# Substitutions in a minibinder against a possible Lactobacillus inorganic diphosphatase

The target is a possible inorganic diphosphatase from Lactobacillus, and the sequence used here may be one domain of it. The site spans several helices and the loops between them, with a mix of nonpolar, polar and charged side chains.

Target sequence: MQNYFFDFDGTICESRNIYVAAVQKAFEARGVRVPSQDEVYNAMGIPIDVSIAKWARLGHRADLAETLFHESMAEYNQIEDQMVKLFPGIKKTLNQLKLAGKTLFVCSSKTHPELAHNLDNLGLASLFTDFVGADEVVNHKPAADEIQLLADRYQLDLGDSIMLGDAKYDIRMGKNAGCATCACTWGAFDLASLAKEEPDYTAGYPTEILDF

Starting design, a helical minibinder of 73 residues: SDEEEEKEFIKLMEEVKNASGEGLKKILKKYPQSEIEKMAAKFHKKWTEKGDKELVKKVINSERYLRFFLFFQ

The predicted pose of the binder on its target:
Amino acid sequence: MQNYFFDFDGTICESRNIYVAAVQKAFEARGVRVPSQDEVYNAMGIPIDVSIAKWARLGHRADLAETLFHESMAEYNQIEDQMVKLFPGIKKTLNQLKLAGKTLFVCSSKTHPELAHNLDNLGLASLFTDFVGADEVVNHKPAADEIQLLADRYQLDLGDSIMLGDAKYDIRMGKNAGCATCACTWGAFDLASLAKEEPDYTAGYPTEILDF
Amino acid sequence: SDEEEEKEFIKLMEEVKNASGEGLKKILKKYPQSEIEKMAAKFHKKWTEKGDKELVKKVINSERYLRFFLFFQ
Repeated sequence: MQNYFFDFDGTICESRNIYVAAVQKAFEARGVRVPSQDEVYNAMGIPIDVSIAKWARLGHRADLAETLFHESMAEYNQIEDQMVKLFPGIKKTLNQLKLAGKTLFVCSSKTHPELAHNLDNLGLASLFTDFVGADEVVNHKPAADEIQLLADRYQLDLGDSIMLGDAKYDIRMGKNAGCATCACTWGAFDLASLAKEEPDYTAGYPTEILDF
Repeated sequence: SDEEEEKEFIKLMEEVKNASGEGLKKILKKYPQSEIEKMAAKFHKKWTEKGDKELVKKVINSERYLRFFLFFQ
């Protein structure tokens, strides 16, 4: 494969711990019993305002539920840049692909300006030839639009290209574009849903991508 | 017009900042996420080019606020 299209959140960037930290910092600042990491992780799939209200009640401060909701979101805004980090092995993998003469892109559900900001903060901007945000296309994932935009811009051979991501929409986007597809499991939320898309490759750790 | 659309987006950012969880659910029913993303990118770019750091910070914060809320959905 010559051309590599990466998803960002859940593939390159580990982001779950930032949500946990934001909630914990808000509760700690108000002197309310702080929910554990496990309590916050187990709340995925429950609206966060409902969970925060529950935790406020258990901490005997139900009167602060709305305040803790807003302050958790404010904490997230303050700490995201500092806590956004790469999954282990990602920077090594990207560097080795670039040293092998491969062409690297990002296709993300973030907007282009936000993605640019994240890539600069992580020191990754120079590793990627280009990147596309959801705002730059008419049809979002799983449509092929983001990949096709880059293929047109850089005259890429999609038959010699691979889409790598942690979600079913990434695999479908790659297939819709005529790329090979790789399921990246190290950040995947729903492994069963991802496997159902029948990716051409599955990687359990980023450096495995180097063997395709 | 672009001026009317800009004023509406600024108002939307204030609504997002101040909304309860139920308020955020109502906003997301009225405005599909893709529409909010397109407006955010448009005005993020416009305000960056004008050097309006306050409005650039507001659009970034609004996107992060919604992302935090939606992560747990």

All structures and binding outcomes here are computed rather than measured. Each substitution is made on the working design, the best so far, and compared with it.

## Design 1: p.Phe68Val

Binder Phe68, in helix 4, nestles among target Tyr19, Val23, Ile48, Ser72, Met73 and Tyr76. It seems from the prediction that the p.Phe68Val variant binds the target far less strongly than the working design.

The variant cannot be placed reliably on the target. Valine is probably too short to fill the largely nonpolar pocket that holds the ring. Phe68 stays.

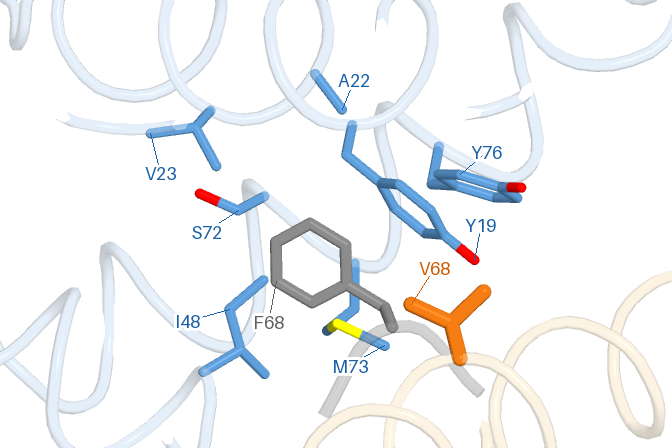
Binder p.Phe68Val with the old side chain in gray, the new one in orange, and target residues including Tyr19, Ile48, Met73 and Tyr76 in blue. Only one of the repeated predictions is pictured each time, with dashes for its possible hydrogen bonds; the text counts only contacts that most of the models share.

## Design 2: p.Tyr65Glu

Binder Tyr65, in helix 4, rests against target Met73. Taken alone, the p.Tyr65Glu variant may well bind about as tightly as the working design, as modelled.

Glutamate still touches target Met73 and also meets target Asn77, forming a hydrogen bond with it. That polar contact may offset the loss of the ring. The substitution is not carried forward.

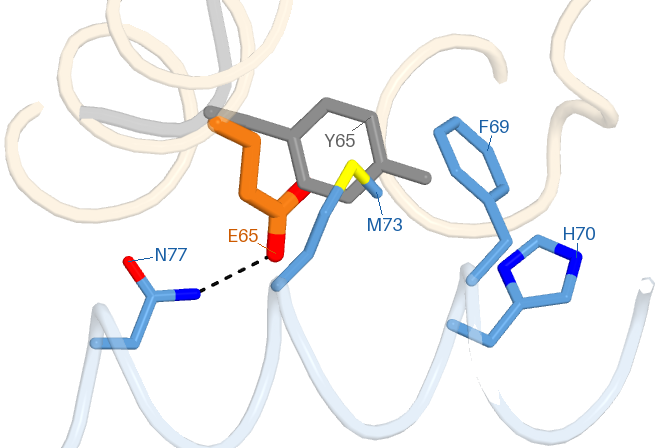
Binder p.Tyr65Glu with target Phe69, His70, Met73 and Asn77.

## Design 3: p.Arg67Asp

Binder Arg67, in helix 4, lies against target Lys110 and forms a salt bridge with target Glu114. For the p.Arg67Asp variant, the predicted strength of binding shrinks sharply.

No dependable bound arrangement emerges. The likely cause is that aspartate both removes the salt bridge and brings negative charge toward an acidic patch. Arg67 is retained.

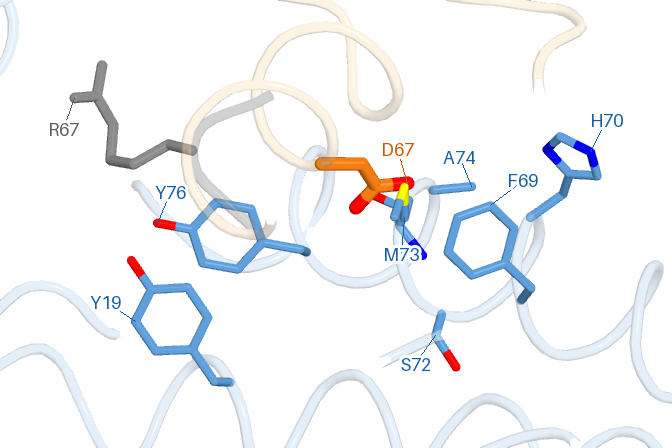
The p.Arg67Asp variant laid onto the earlier design's pose, with target residues including Tyr19, Phe69, Met73 and Tyr76.

## Design 4: p.Arg64Leu

Binder Arg64, in helix 4, forms salt bridges with target Glu80 and Asp81, lies along target Tyr76 and Asn77, and hydrogen-bonds to the latter's backbone. It seems that the modelled p.Arg64Leu variant binds less strongly than the working design.

Its position on the target is uncertain. Leucine offers nonpolar bulk but neither charge nor side-chain hydrogen bonds, which probably accounts for the decline. Arg64 stays.

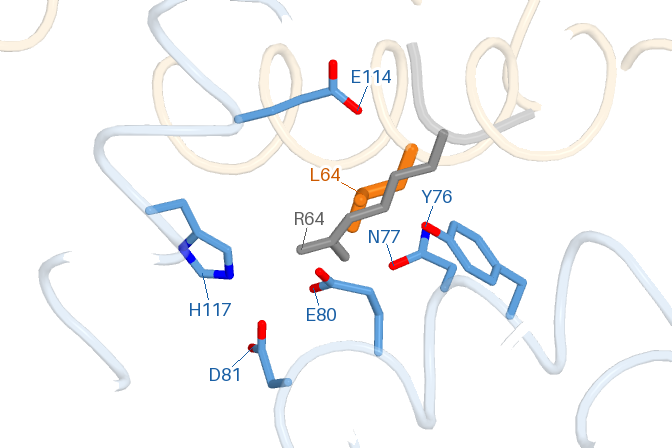
Binder p.Arg64Leu with target residues including Tyr76, Asn77, Glu80 and Asp81.

## Design 5: p.Phe72Ser

Binder Phe72, at the end of helix 4, contacts target Tyr19, Val40, Met44 and Ile48, while its backbone hydrogen-bonds to that of target Gly45 and Ile46. Taken alone, the p.Phe72Ser variant is predicted to bind less tightly than the working design.

The complex is too uncertain to assign new contacts. Serine could in principle make the same backbone bonds, so the missing nonpolar ring is the likelier cause. Phe72 is kept.

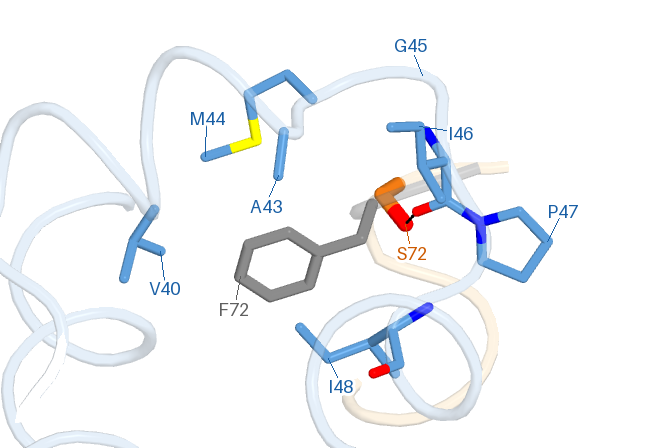
Binder p.Phe72Ser with target residues including Val40, Met44, Gly45, Ile46 and Ile48.

## Design 6: p.Thr48Ser

Binder Thr48, in helix 3, has no lasting contact with the target. For the p.Thr48Ser variant, the computed strength of binding persists at about the same level.

Serine finds no consistent partner either, although elsewhere binder Asn61 gains a hydrogen bond to target Asn77. A methyl group outside the interface appears to matter little. The working design is unchanged.

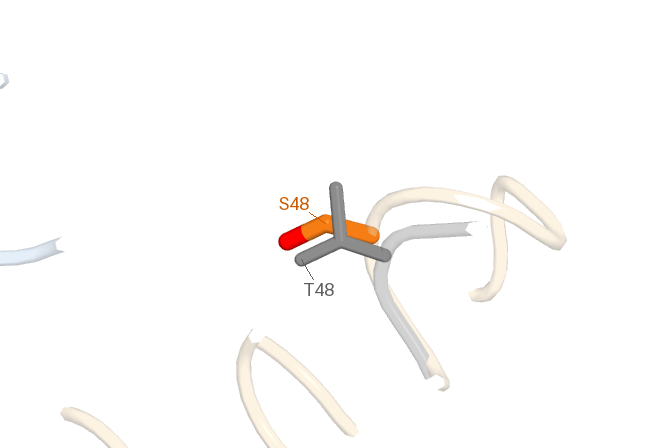
Binder p.Thr48Ser, with no target residue near enough to be drawn.

## Design 7: p.Gly21Glu

Binder Gly21, in helix 2, only grazes target Asp49 and Phe69. It seems from the prediction that the p.Gly21Glu variant binds less strongly than the working design.

Without a reliable placement, the contacts offer no explanation. Glutamate might crowd this spot, repel target Asp49 or disturb a backbone shape that suits glycine. Gly21 stays.

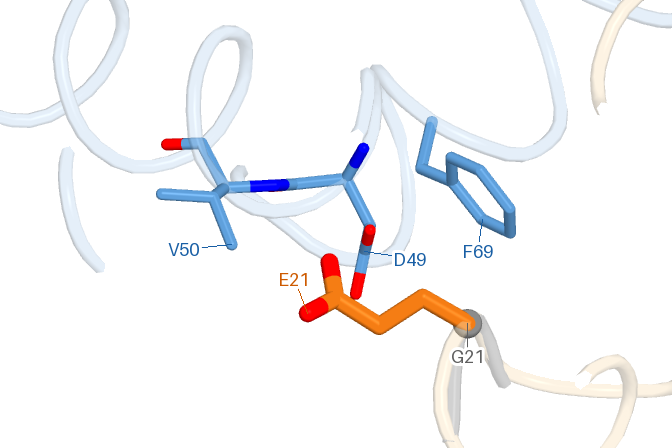
The p.Gly21Glu variant laid onto the earlier design's pose, with target Asp49, Val50 and Phe69.

## Design 8: p.Arg67Leu

Binder Arg67, the helix 4 partner of target Lys110 and Glu114, now becomes leucine. Taken alone, the p.Arg67Leu variant is expected to bind less tightly than the working design.

Again the bound arrangement is unresolved. Both leucine and aspartate give up the positive charge that pairs with target Glu114, and leucine's smaller penalty may reflect that it adds no repulsion. Arg67 remains.

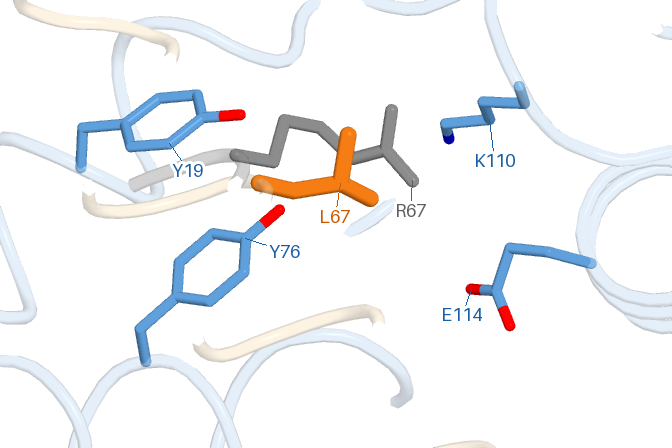
Binder p.Arg67Leu with target Tyr19, Tyr76, Lys110 and Glu114.

## Design 9: p.Glu37Gln

Binder Glu37, in helix 3, makes only glancing contact with target Ser109, Thr111, Ala134, Asp135 and His140. For the p.Glu37Gln variant, the predicted strength of binding grows greatly.

Glutamine hydrogen-bonds to the backbone of target Ser109 and settles against target Thr111. Its amide can donate a hydrogen bond, as a carboxylate cannot, and it brings no negative charge near target Asp135. Both features probably help.

Elsewhere, binder Arg67 gains a salt bridge with target Glu80 but nears the like charge of target Lys110. Binder Glu22 is no longer close to target Asp49, and binder Glu63 loses its hydrogen bond to target Thr111. This variant becomes the working design.

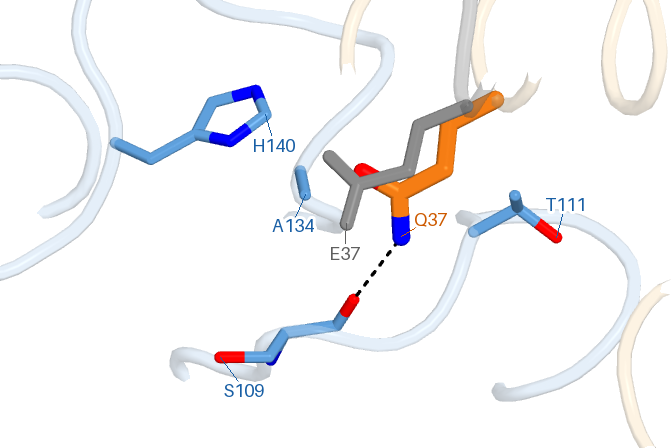
Binder p.Glu37Gln with target Ser109, Thr111, Ala134 and His140.

## Design 10: p.Lys25Arg

Binder Lys25, in helix 2, just brushes target Pro47 and Asp49. It seems that the modelled p.Lys25Arg variant binds more strongly than the working design.

Arginine forms a salt bridge with target Asp49, plausibly because its longer reach and broad guanidinium group meet the carboxylate more easily. The substitution is carried forward alongside p.Glu37Gln.

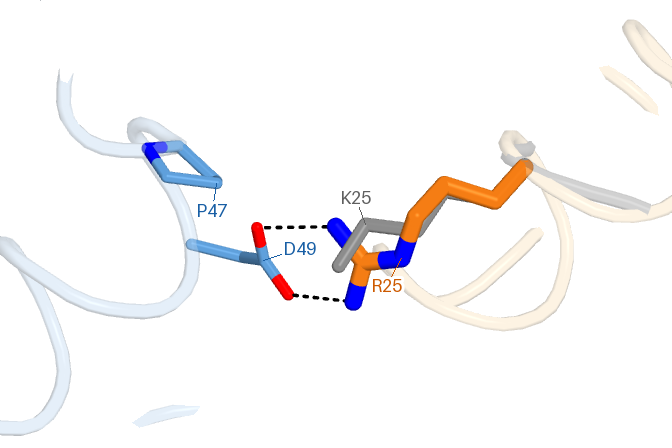
Binder p.Lys25Arg with target Pro47 and Asp49.

## Design 11: p.Asn61Gln

Binder Asn61, in helix 4, sits against target Asn77. Taken alone, the p.Asn61Gln variant is predicted to bind more tightly than the working design.

Glutamine keeps the same partner, and the differences lie elsewhere. Binder Glu63 regains its hydrogen bond to target Thr111, binder Arg64 adds one to target Asn77, and binder Tyr65 reaches target Ala74, while binder Gln73 leaves target Pro47. The longer side chain may let helix 4 seat better. The substitution joins the working design.

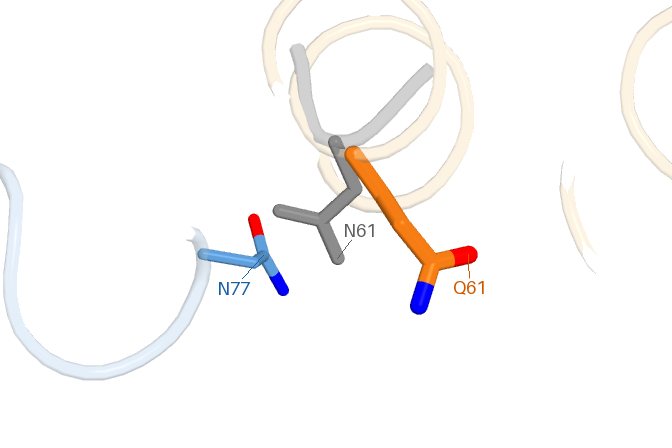
Binder p.Asn61Gln with target Asn77.

## Design 12: p.His44Lys

Binder His44, in helix 3, leans on target Pro113. For the p.His44Lys variant, the computed strength of binding shrinks steeply.

Lysine instead hydrogen-bonds to target Thr111. Binder Gln37 loses its packing against that threonine, and binder Ala41 parts from target Thr111 and Pro113, although binder Gln73 returns to target Pro47. The fit of ring against ring probably helps hold helix 3 in place. His44 stays.

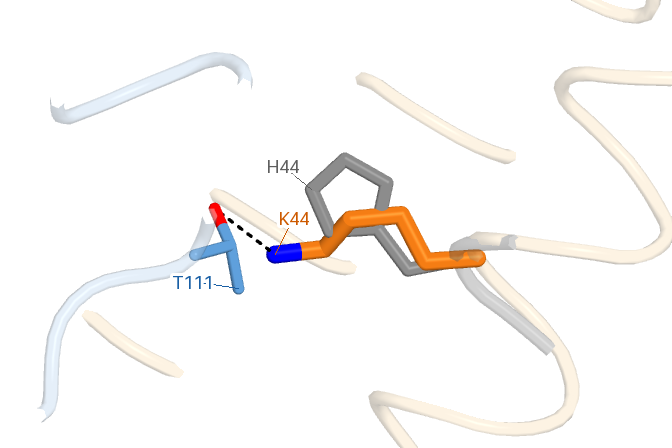
Binder p.His44Lys with target Thr111, the old binder laid onto the new pose.

## Design 13: p.Ala41Glu

Binder Ala41, in helix 3, is tucked against target Thr111, Pro113 and Asp135. It seems from the prediction that the p.Ala41Glu variant binds far less strongly than the working design.

Glutamate still touches target Pro113 but lies near the negative charges of target Asp135 and Glu136. Some packing is gained elsewhere, yet hydrogen bonds from binder Gln37 to target Ser109 and from binder Arg67 to target Tyr76 disappear, as does the contact of binder Phe68 with target Tyr19. Repulsion and added bulk likely shift the interface. Ala41 is retained.

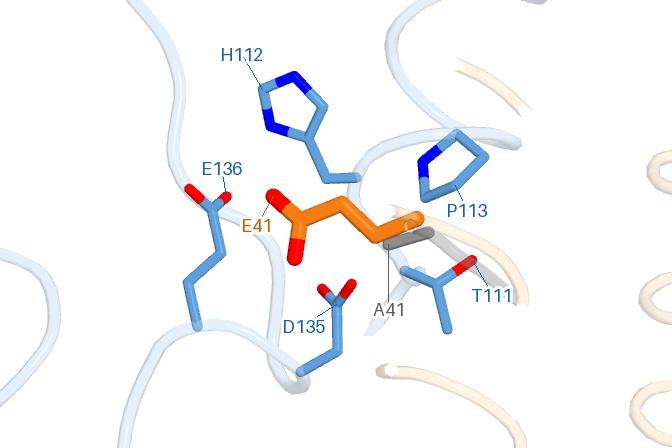
Binder p.Ala41Glu with target Thr111, His112, Pro113, Asp135 and Glu136.

## Design 14: p.Glu63Asn

Binder Glu63, in helix 4, hydrogen-bonds to target Thr111 and sits near the like charge of target Glu114. Taken alone, the modelled p.Glu63Asn variant may well bind about as tightly as the working design.

Asparagine rests on target Glu114, and binder Lys45 now touches target Pro113. Relief of repulsion may roughly cancel the lost hydrogen bond. Glu63 stays.

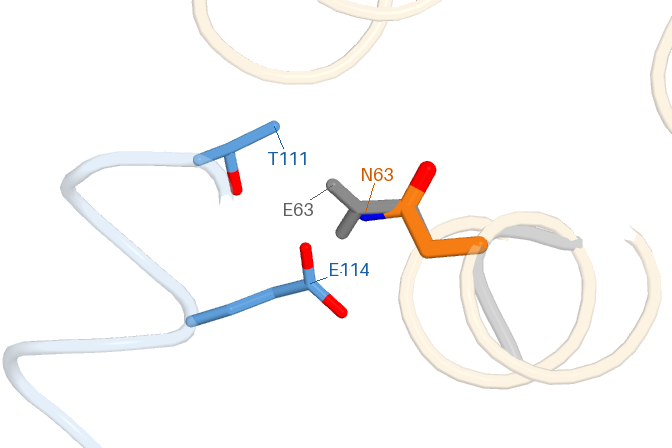
Binder p.Glu63Asn with target Thr111 and Glu114.

## Design 15: p.Phe69Met

Binder Phe69, in helix 4, meets the target's own Phe69. For the p.Phe69Met variant, the predicted strength of binding shrinks.

Methionine touches the same residue, so the contacts alone do not explain the drop. A rigid aromatic ring may fit there better than a flexible chain. The binder keeps Phe69.

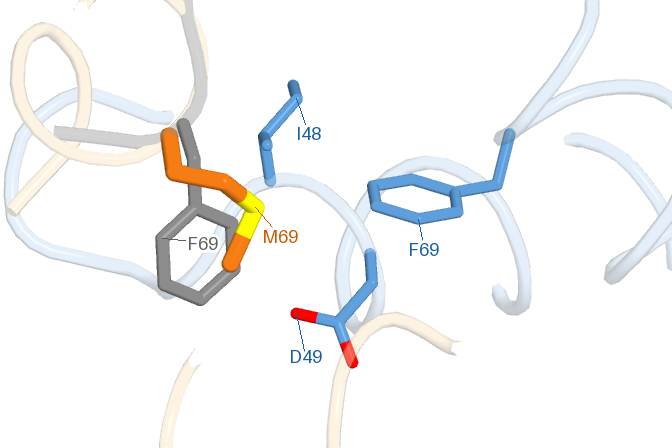
Binder p.Phe69Met with target Ile48, Asp49 and Phe69.

## Design 16: p.Ser34Leu

Binder Ser34, in helix 3, scarcely reaches target His140. It seems that the modelled p.Ser34Leu variant binds about as strongly as the working design.

Leucine makes contact with target Ala134, but this patch is perhaps too small and peripheral to add much. The substitution is not carried forward.

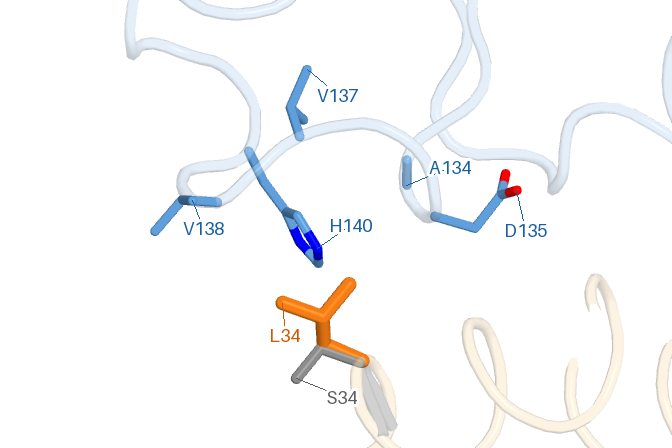
Binder p.Ser34Leu with target Ala134, Asp135, Val137, Val138 and His140.

## Final design: p.Lys25Arg/p.Glu37Gln/p.Asn61Gln

The best design overall is design 11, which is predicted to bind far more strongly than the start and has a confidently modelled interface.

Final sequence: SDEEEEKEFIKLMEEVKNASGEGLRKILKKYPQSEIQKMAAKFHKKWTEKGDKELVKKVIQSERYLRFFLFFQ

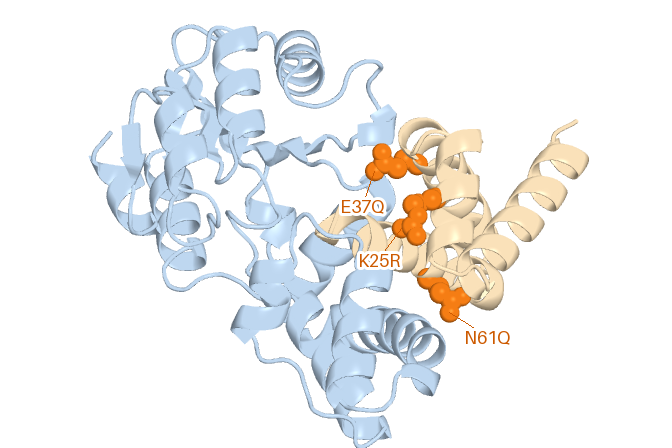
The whole final complex, with the target in pale blue, the binder in pale orange and the side chains that differ from the start as orange spheres.

## What this target wants from a binder

The predictions favor an aromatic core on binder helix 4: Phe68 and Phe72 in the nonpolar surface around target Tyr19 and Ile48, and binder Phe69 against target Phe69. Around that core they favor positive charge, with binder Arg64 facing target Glu80 and Asp81, binder Arg67 facing target Glu114, and binder Arg25 facing target Asp49. Glutamine is preferred to asparagine at binder position 61.

On binder helix 3, they favor a close fit along the target stretch from Ser109 to Pro113, with a neutral amide at position 37, a small side chain at 41 and histidine over lysine at 44. Binder positions 34, 48, 63 and 65 tolerate the substitution tried at each. The predictions argue against trading the core rings for nonaromatic side chains, removing the charge at binder position 64 or 67, and placing acidic residues at binder position 21, 37, 41 or 67, each of which lies near a target carboxylate.